Mutations in a nanobody designed against Vairimorpha glutaredoxin

A tyrosine on a helix near the N-terminus of Vairimorpha glutaredoxin was the most distinctive residue of this site, an aromatic ring set among glutamines, leucines and charged side chains. All structures and outcomes described here were predicted by computation, and none was measured.

Target sequence: MEDLTLQQALYQNDNFMIVRKGCPFCAEASRMLHYKKIKITEYDKDEYTKLKEEAQEKYKHRTFPLIVLDKQFVGGCSDLKKKSDIE

Starting nanobody sequence: QVQLQESGGGLVQPGGSLRLSCAASGSSFKLLVMGWYRQDPGKGRELVALIDTGGNPRYAGSVKGRFTISRDNAKNTVYLEMSSLKPEDTAVYYCNALAEGRNGRFSTFWGQGTQVTVSS

Co-folded model of the target and the binder:
């Protein structure tokens, strides 16, 4: 299993999200970001359990996707849609 | 507010060793995530190693087992101990720091770089 910490993920990436396999909201978020040409690293919650736990505790967000853009917590898919509508 | 100064670069033969140091000034070193990047001419910077505030290291696959990152919070210094050096390790090595501000915003800081050349 991967021991990646939240600080390490934030250090290495401007944009990442934590995803669950088979998640329709994760797929939708991925499509939206790809359409906008935003490069994002996806971390499977079951492969990166330490990252998941630390992110859930820091951001108080228990659903997937858990999205970080420009090293800032965004939220889930619905939050991404709201941000996209504003911009 | 964070200033980074690298030292310890130079010319070494293949198989040799070097220790890079990066001294930080400004504030709160213990709260910084610290790392080393390297850059060949004409290419982007490549992450070599990082160490978070808990002292947990992470390495690029190409250097794992040969390089060791460490930090000394009392001396505000991060180190990169490089062994079994190869010509492919030739690069400018940059120290980098990631700081989280009280508003949750992140800032990154770079050193000026130090040249490492591995050649006969």
């Amino acid at each position: 299993m991967e021991d990646l910490t939240l600080q390490q993920a934030l250090y290495q990436n401007d944009n990442f999200m934590i995803v669950r396999k088979g998640c329709p909201f994760c797929a939708e978020a991925s499509r939206m970001l790809h359409y906008k040409k935003i490069k994002i690293t996806e971390y499977d919650k079951d492969e990166y359990t330490k990252l998941k736990e630390e992110a859930q505790e820091k951001y108080k967000h228990r659903t997937f996707p858990l999205i970080v853009l420009d090293k800032q917590f965004v939220g889930g898919c619905s939050d991404l849609k709201k941000k996209s509508d504003i911009e | 507010q964070v200033q980074l100064q690298e030292s310890g670069g130079g010319l070494v033969q293949p198989g040799g060793s070097l220790r890079l140091s990066c001294a930080a000034s400004g504030s709160s070193f213990k709260l910084l995530v610290m790392g080393w990047y390297r850059q060949d001419p004409g290419k982007g910077r490549e992450l070599v190693a990082l160490i978070d505030t808990g002292g947990n290291p992470r390495y690029a696959g190409s250097v794992k087992g040969r390089f060791t990152i460490s930090r000394d919070n009392a001396k505000n210094t991060v180190y990169l101990e490089m062994s079994s050096l190869k010509p492919e390790d030739t690069a400018v090595y940059y120290c980098n720091a990631l700081a989280e501000g009280r508003n949750g915003r992140f800032s990154t800081f770079w050193g000026q770089g130090t040249q490492v050349t591995v050649s006969s």

Numbering runs sequentially along each chain and follows no antibody scheme. In the starting model, the target's Tyr11 was surrounded by binder Val33, Gly35, Tyr37, Leu50, Asn96 and Leu98. CDR2 lay along the target's Thr5, Gln7 and Gln8, while CDR3 reached its Lys58, Lys71 and Gln72. All mutations were in the binder, and each variant was made from and compared with the template, the best design up to that point.

N56S+F106N changed Asn56 in CDR2, whose backbone hydrogen-bonded to target Gln8, and Phe106 in CDR3, which packed against target Leu10 and Lys71. The pair was predicted to be deleterious. The nanobody adopted another pose, with Ser56 grazing target Arg31 and Asn106 against target Phe25. A small polar amide was probably a poor substitute for the ring on a nonpolar patch.

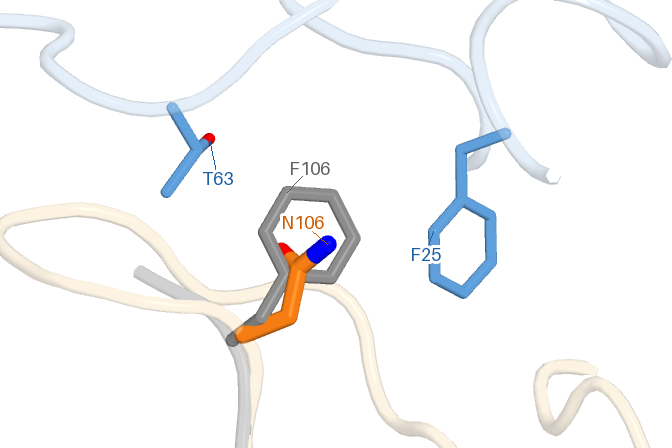
F106N near target Phe25 and Thr63, with the old binder laid onto the new pose; the old side chain is gray, the new one orange and target residues blue. Each close-up shows one of several predicted models, with close polar atoms joined by dashes; the text counts only contacts that most of the models share.

In N96Y+G104L, both mutations fell in CDR3, where Asn96 had packed and hydrogen-bonded with target Tyr11 and the Gly104 backbone had bonded to target Gln72. The calculation strongly disfavored this variant and gave no reliable pose. A second ring may have crowded Tyr11, or leucine may have restricted a loop that relied on glycine's flexibility.

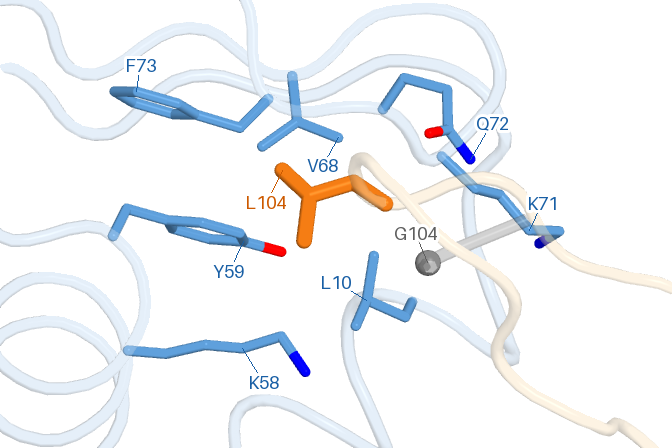
G104L laid onto the earlier pose, near target Lys58, Tyr59, Lys71 and Gln72.

G55R+R58L altered two CDR2 residues. Gly55 had no stable target contact, whereas Arg58 formed a salt bridge with target Glu2 and rested on target Leu4 and Gln8. The change was expected to reduce affinity. Arg55 found no steady partner, and Leu58 kept only the packing. New backbone hydrogen bonds, from binder Pro57 to Gln8 and binder Asn96 to Tyr11, apparently did not make up for losing a polar group at 58.

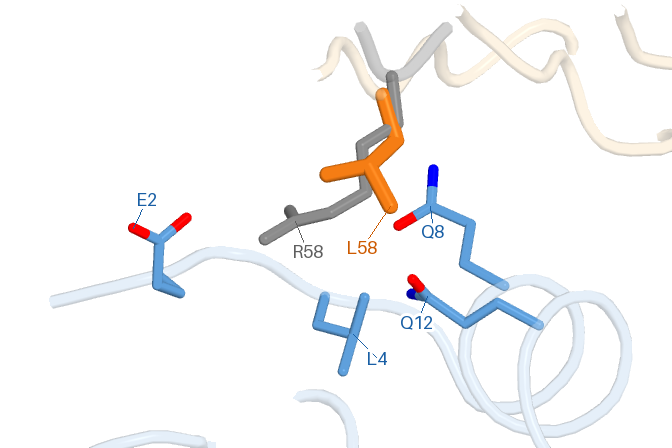
R58L with target Glu2, Leu4, Gln8 and Gln12.

N96W+L98I replaced the asparagine beside target Tyr11 and the CDR3 leucine that touched both Tyr11 and target Lys71. It was predicted to be very harmful, and no dependable complex emerged. Tryptophan was plausibly too large for the space next to the tyrosine, although branching at 98 could also have contributed.

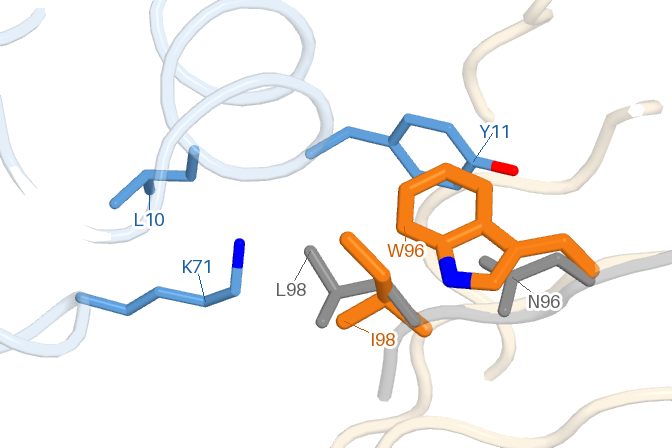
N96W+L98I laid onto the earlier pose, with target Leu10, Tyr11 and Lys71.

L98E+F106Y modified the two hydrophobic CDR3 residues that shared target Lys71, Leu98 also touching target Tyr11 and Phe106 target Leu10. A large loss of affinity was predicted. The pose became uncertain, perhaps because a carboxylate and a hydroxyl are costly to bury against nonpolar surfaces, even with a lysine nearby.

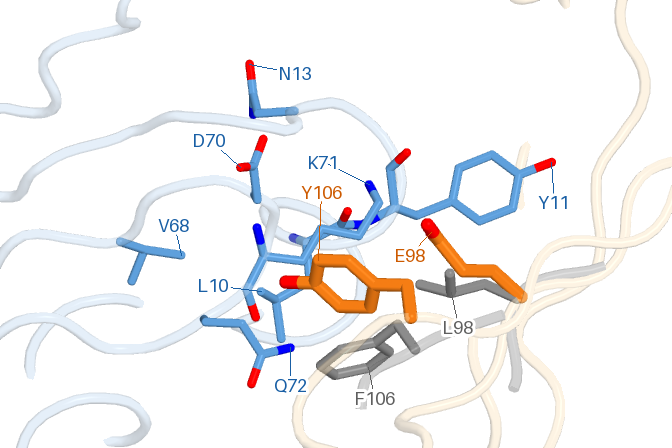
L98E+F106Y laid onto the earlier pose, with target Leu10, Tyr11, Asp70 and Lys71.

N96W+L98F put aromatic rings in place of Asn96 and Leu98, both neighbors of target Tyr11. The combination was predicted to be severely deleterious. Again the nanobody could not be placed with confidence, consistent with too little room around the tyrosine.

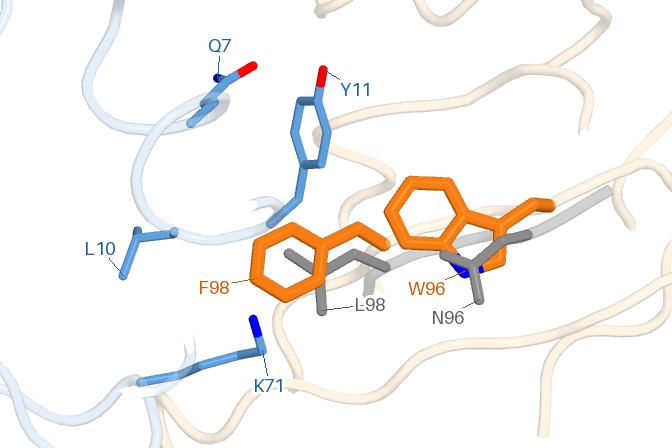
N96W+L98F with target Gln7, Leu10, Tyr11 and Lys71.

L50I+N103D involved Leu50 in CDR2, which lay against target Gln8, Tyr11 and Gln12, and Asn103 in CDR3, which had no lasting contact. This variant was predicted to be beneficial and became the template. Ile50 touched the same residues, and Asp103 remained free. Isoleucine may have fitted the helix more closely, but the contacts did not explain the gain or assign it to either mutation.

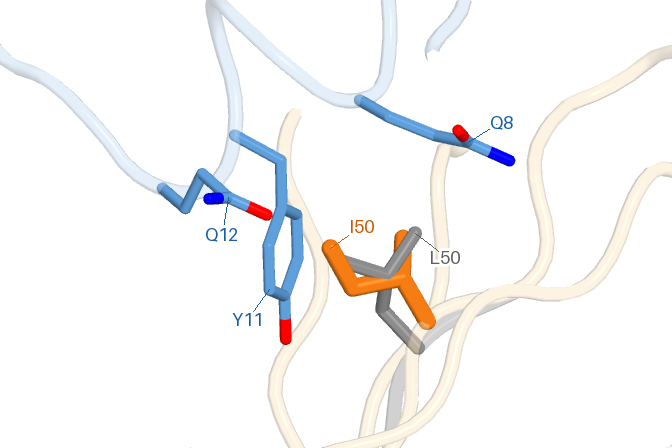
L50I with target Gln8, Tyr11 and Gln12.

V33I+F106V enlarged a CDR1 valine that touched target Gln7 and Tyr11 and shrank the phenylalanine on target Leu10 and Lys71. Affinity was expected to fall sharply. Ile33 kept its partners, but Val106 no longer reached Leu10, suggesting that it was too short. Binder Arg58 gained a salt bridge with target Asp3, while binder Gly104 lost its bond to target Gln72 and binder Asn56 its packing on target Thr5.

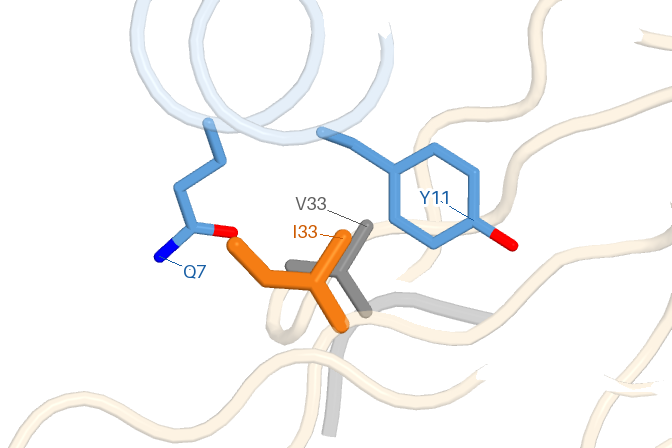
V33I with target Gln7 and Tyr11.

G54T+R58I changed a CDR2 glycine that only brushed target Gln7, along with the arginine paired with target Glu2. It was heavily disfavored by the calculation. Thr54 made no steady contact, and Ile58 packed against target Leu4 and Gln8 without the salt bridge. Binder Leu47 also slipped off target Tyr11, and binder Asn56 off target Thr5. A purely nonpolar residue again seemed insufficient at 58, and threonine may have strained the turn.

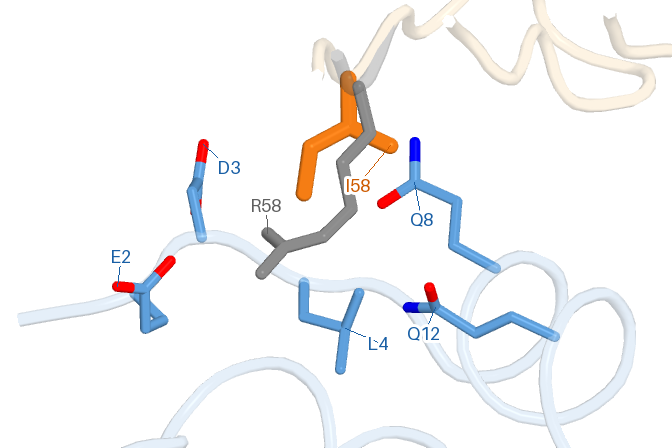
R58I with target Glu2, Asp3, Leu4, Gln8 and Gln12.

D52N+R58P removed two CDR2 charges: Asp52, which hydrogen-bonded to target Thr5 and lay against target Gln7, and Arg58, the partner of target Glu2. The prediction was of a highly harmful change, with no credible pose. Proline could have distorted the strand as well as removing polar contacts, and asparagine is a weaker hydrogen-bond acceptor than aspartate.

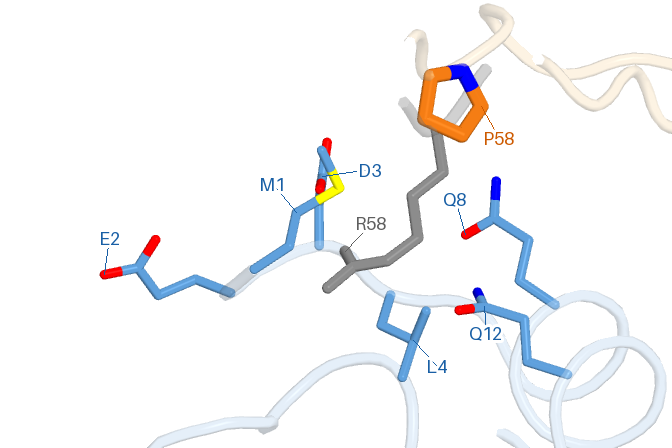
R58P with target Glu2, Asp3, Leu4, Gln8 and Gln12.

V33H+N96F introduced rings at two positions flanking target Tyr11, where Val33 had packed and Asn96 had both packed and hydrogen-bonded. The variant was expected to reduce affinity greatly. No binding mode was well defined, as with every aromatic residue tried at 96, which again pointed to crowding.

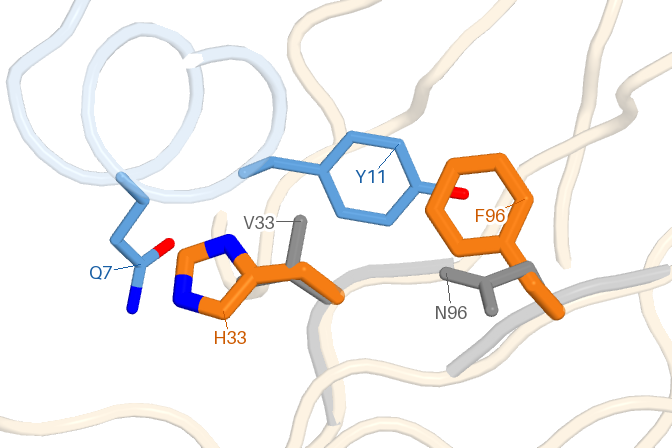
V33H+N96F laid onto the earlier pose, with target Gln7 and Tyr11.

I50V+D52E shortened the isoleucine spanning target Gln8, Tyr11 and Gln12 and lengthened the aspartate bonded to target Thr5. The calculation disfavored it. Val50 retained only Tyr11, while Glu52 bonded to both Thr5 and Gln8. Binder Arg58, Phe106 and Thr108 gained contacts, but the backbone bonds from binder Asn56 to Gln8 and binder Gly104 to target Gln72 disappeared. The new contacts probably failed to offset these losses and the thinner cover of the helix.

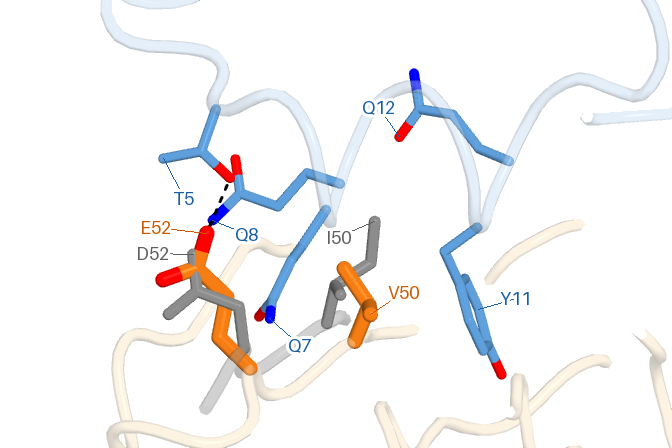
I50V+D52E with target Thr5, Gln7, Gln8, Tyr11 and Gln12.

G35D+D52M replaced Gly35 in CDR1, whose backbone hydrogen-bonded to target Tyr11, and the aspartate that engaged target Thr5. This pair was predicted to be markedly deleterious, and its pose was unreliable. A side chain at 35 may have intruded on the tyrosine's space, and methionine was ill suited to keeping the Thr5 bond.

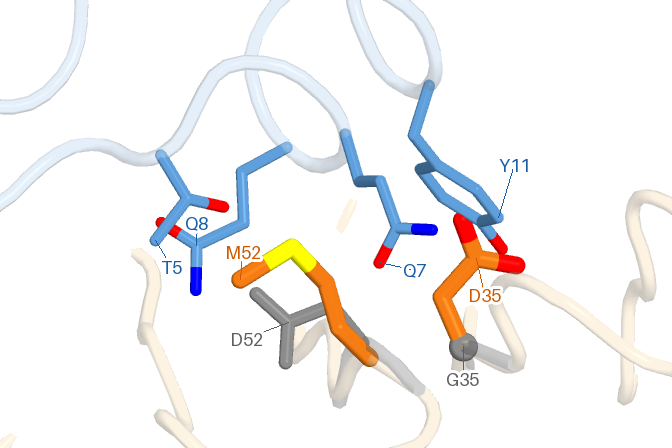
G35D+D52M laid onto the earlier pose, with target Thr5, Gln7, Gln8 and Tyr11.

N56S+N96P substituted Asn56, which touched target Thr5 and bonded through its backbone to target Gln8, and Asn96, which bonded to target Tyr11 through both backbone and side chain. It was expected to enhance affinity and replaced the template. Both new residues kept the backbone bonds. Binder Arg58 traded its Glu2 salt bridge for hydrogen bonds to the target's Asp3 backbone and Gln12, and binder Arg105 paired with target Asp70, although binder Gly104 released target Gln72. Compact proline may have stiffened the base of CDR3 without crowding the tyrosine, but its effect was not isolated. Serine's acceptance here suggested that F106N had been the main liability in the first variant.

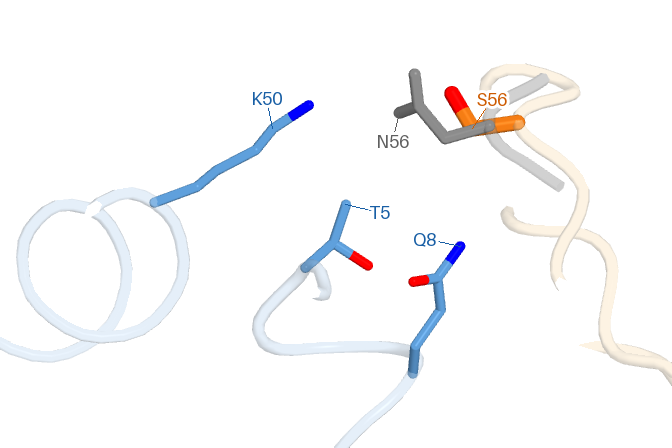
N56S with target Thr5, Gln8 and Lys50.

R58N+F106L exchanged the arginine, now bonded to target Gln12 and the Glu2 and Asp3 backbone, and the phenylalanine on target Leu10, Lys58 and Lys71. The result was predicted to be neutral, and the template was retained. Asn58 hydrogen-bonded to the Glu2 backbone and target Gln8, and joined binder Leu47 and Ile50 against target Met1. Leu106 still reached Leu10 and Lys71, although binder Glu100 lost its salt bridge with target Lys58. Hydrogen bonding at binder position 58 and nonpolar reach at 106 thus appeared to matter more than charge or aromaticity.

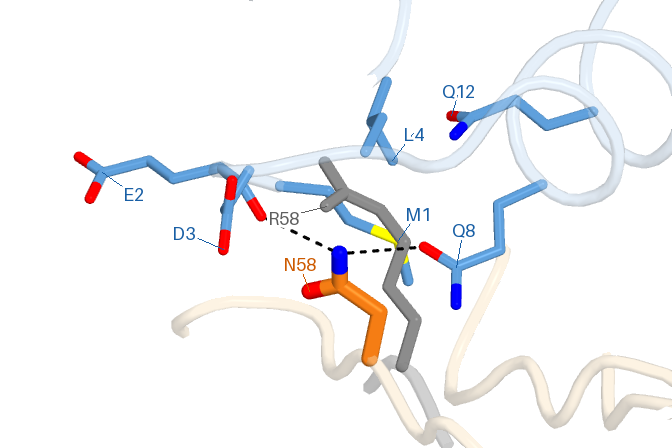
R58N with target Met1, Glu2, Leu4 and Gln8.

G35V+E100W added bulk at the glycine bonded to target Tyr11 and at the CDR3 glutamate paired with target Lys58. It was predicted to be extremely harmful and yielded no trustworthy pose. Because the preceding variant had tolerated losing that salt bridge, steric conflict from valine or tryptophan seemed the likelier cause.

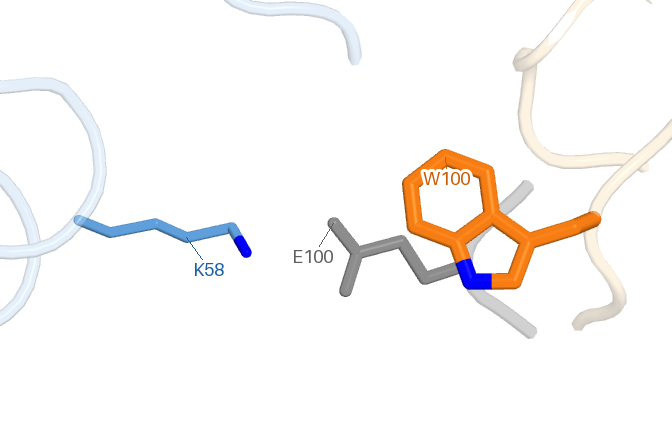
E100W laid onto the earlier pose, with target Lys58.

K30S+S107Y changed Lys30 in CDR1 and Ser107 in CDR3, neither of which steadily touched the target. The mutations were together predicted to be helpful and were carried forward. Neither new residue made a stable contact. Binder Arg58 returned to target Glu2, giving up its bonds to target Asp3 and Gln12, and the backbone of binder Asp103 bonded to target Gln72. Any benefit was presumably indirect, perhaps through loop conformation.

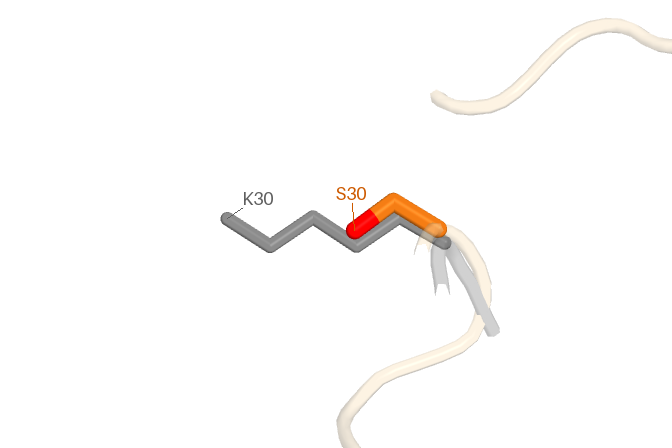
K30S, with no target residue close enough to be drawn.

The best design therefore carried K30S+L50I+N56S+N96P+N103D+S107Y. The calculation favored it over the start by a wide margin and modelled its interface with confidence.

Final nanobody sequence: QVQLQESGGGLVQPGGSLRLSCAASGSSFSLLVMGWYRQDPGKGRELVAIIDTGGSPRYAGSVKGRFTISRDNAKNTVYLEMSSLKPEDTAVYYCPALAEGRDGRFYTFWGQGTQVTVSS

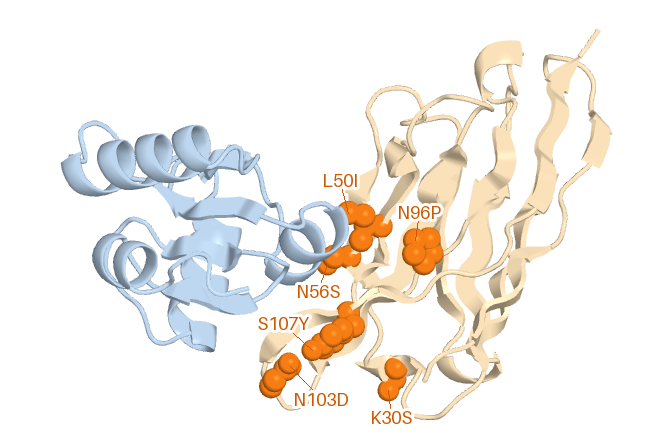
The final complex, with the target pale blue, the binder pale orange and side chains that differ from the start as orange spheres.

Overall, the predictions favored a close-fitting pocket for target Tyr11, lined by binder Val33, Tyr37, Leu47, Ile50 and Leu98, with backbone hydrogen bonds from Gly35 and Pro96. Along the target's Thr5, Gln7 and Gln8, they favored short polar residues, namely binder Asp52, Thr53 and Ser56. Binder position 58 suited a hydrogen-bond donor, arginine or asparagine, facing the target's N-terminus. Position 106 suited phenylalanine or leucine, long enough to span target Leu10 and Lys71. At the edge, binder Glu100 and Arg105 complemented target Lys58 and Asp70.

The predictions argued against aromatic residues at binder position 96, added side chains at 35, replacement of Asp52 or Leu98, nonpolar residues at 58, and short or more polar residues at 106. Because every variant carried two mutations, these preferences remained inferences from patterns across variants.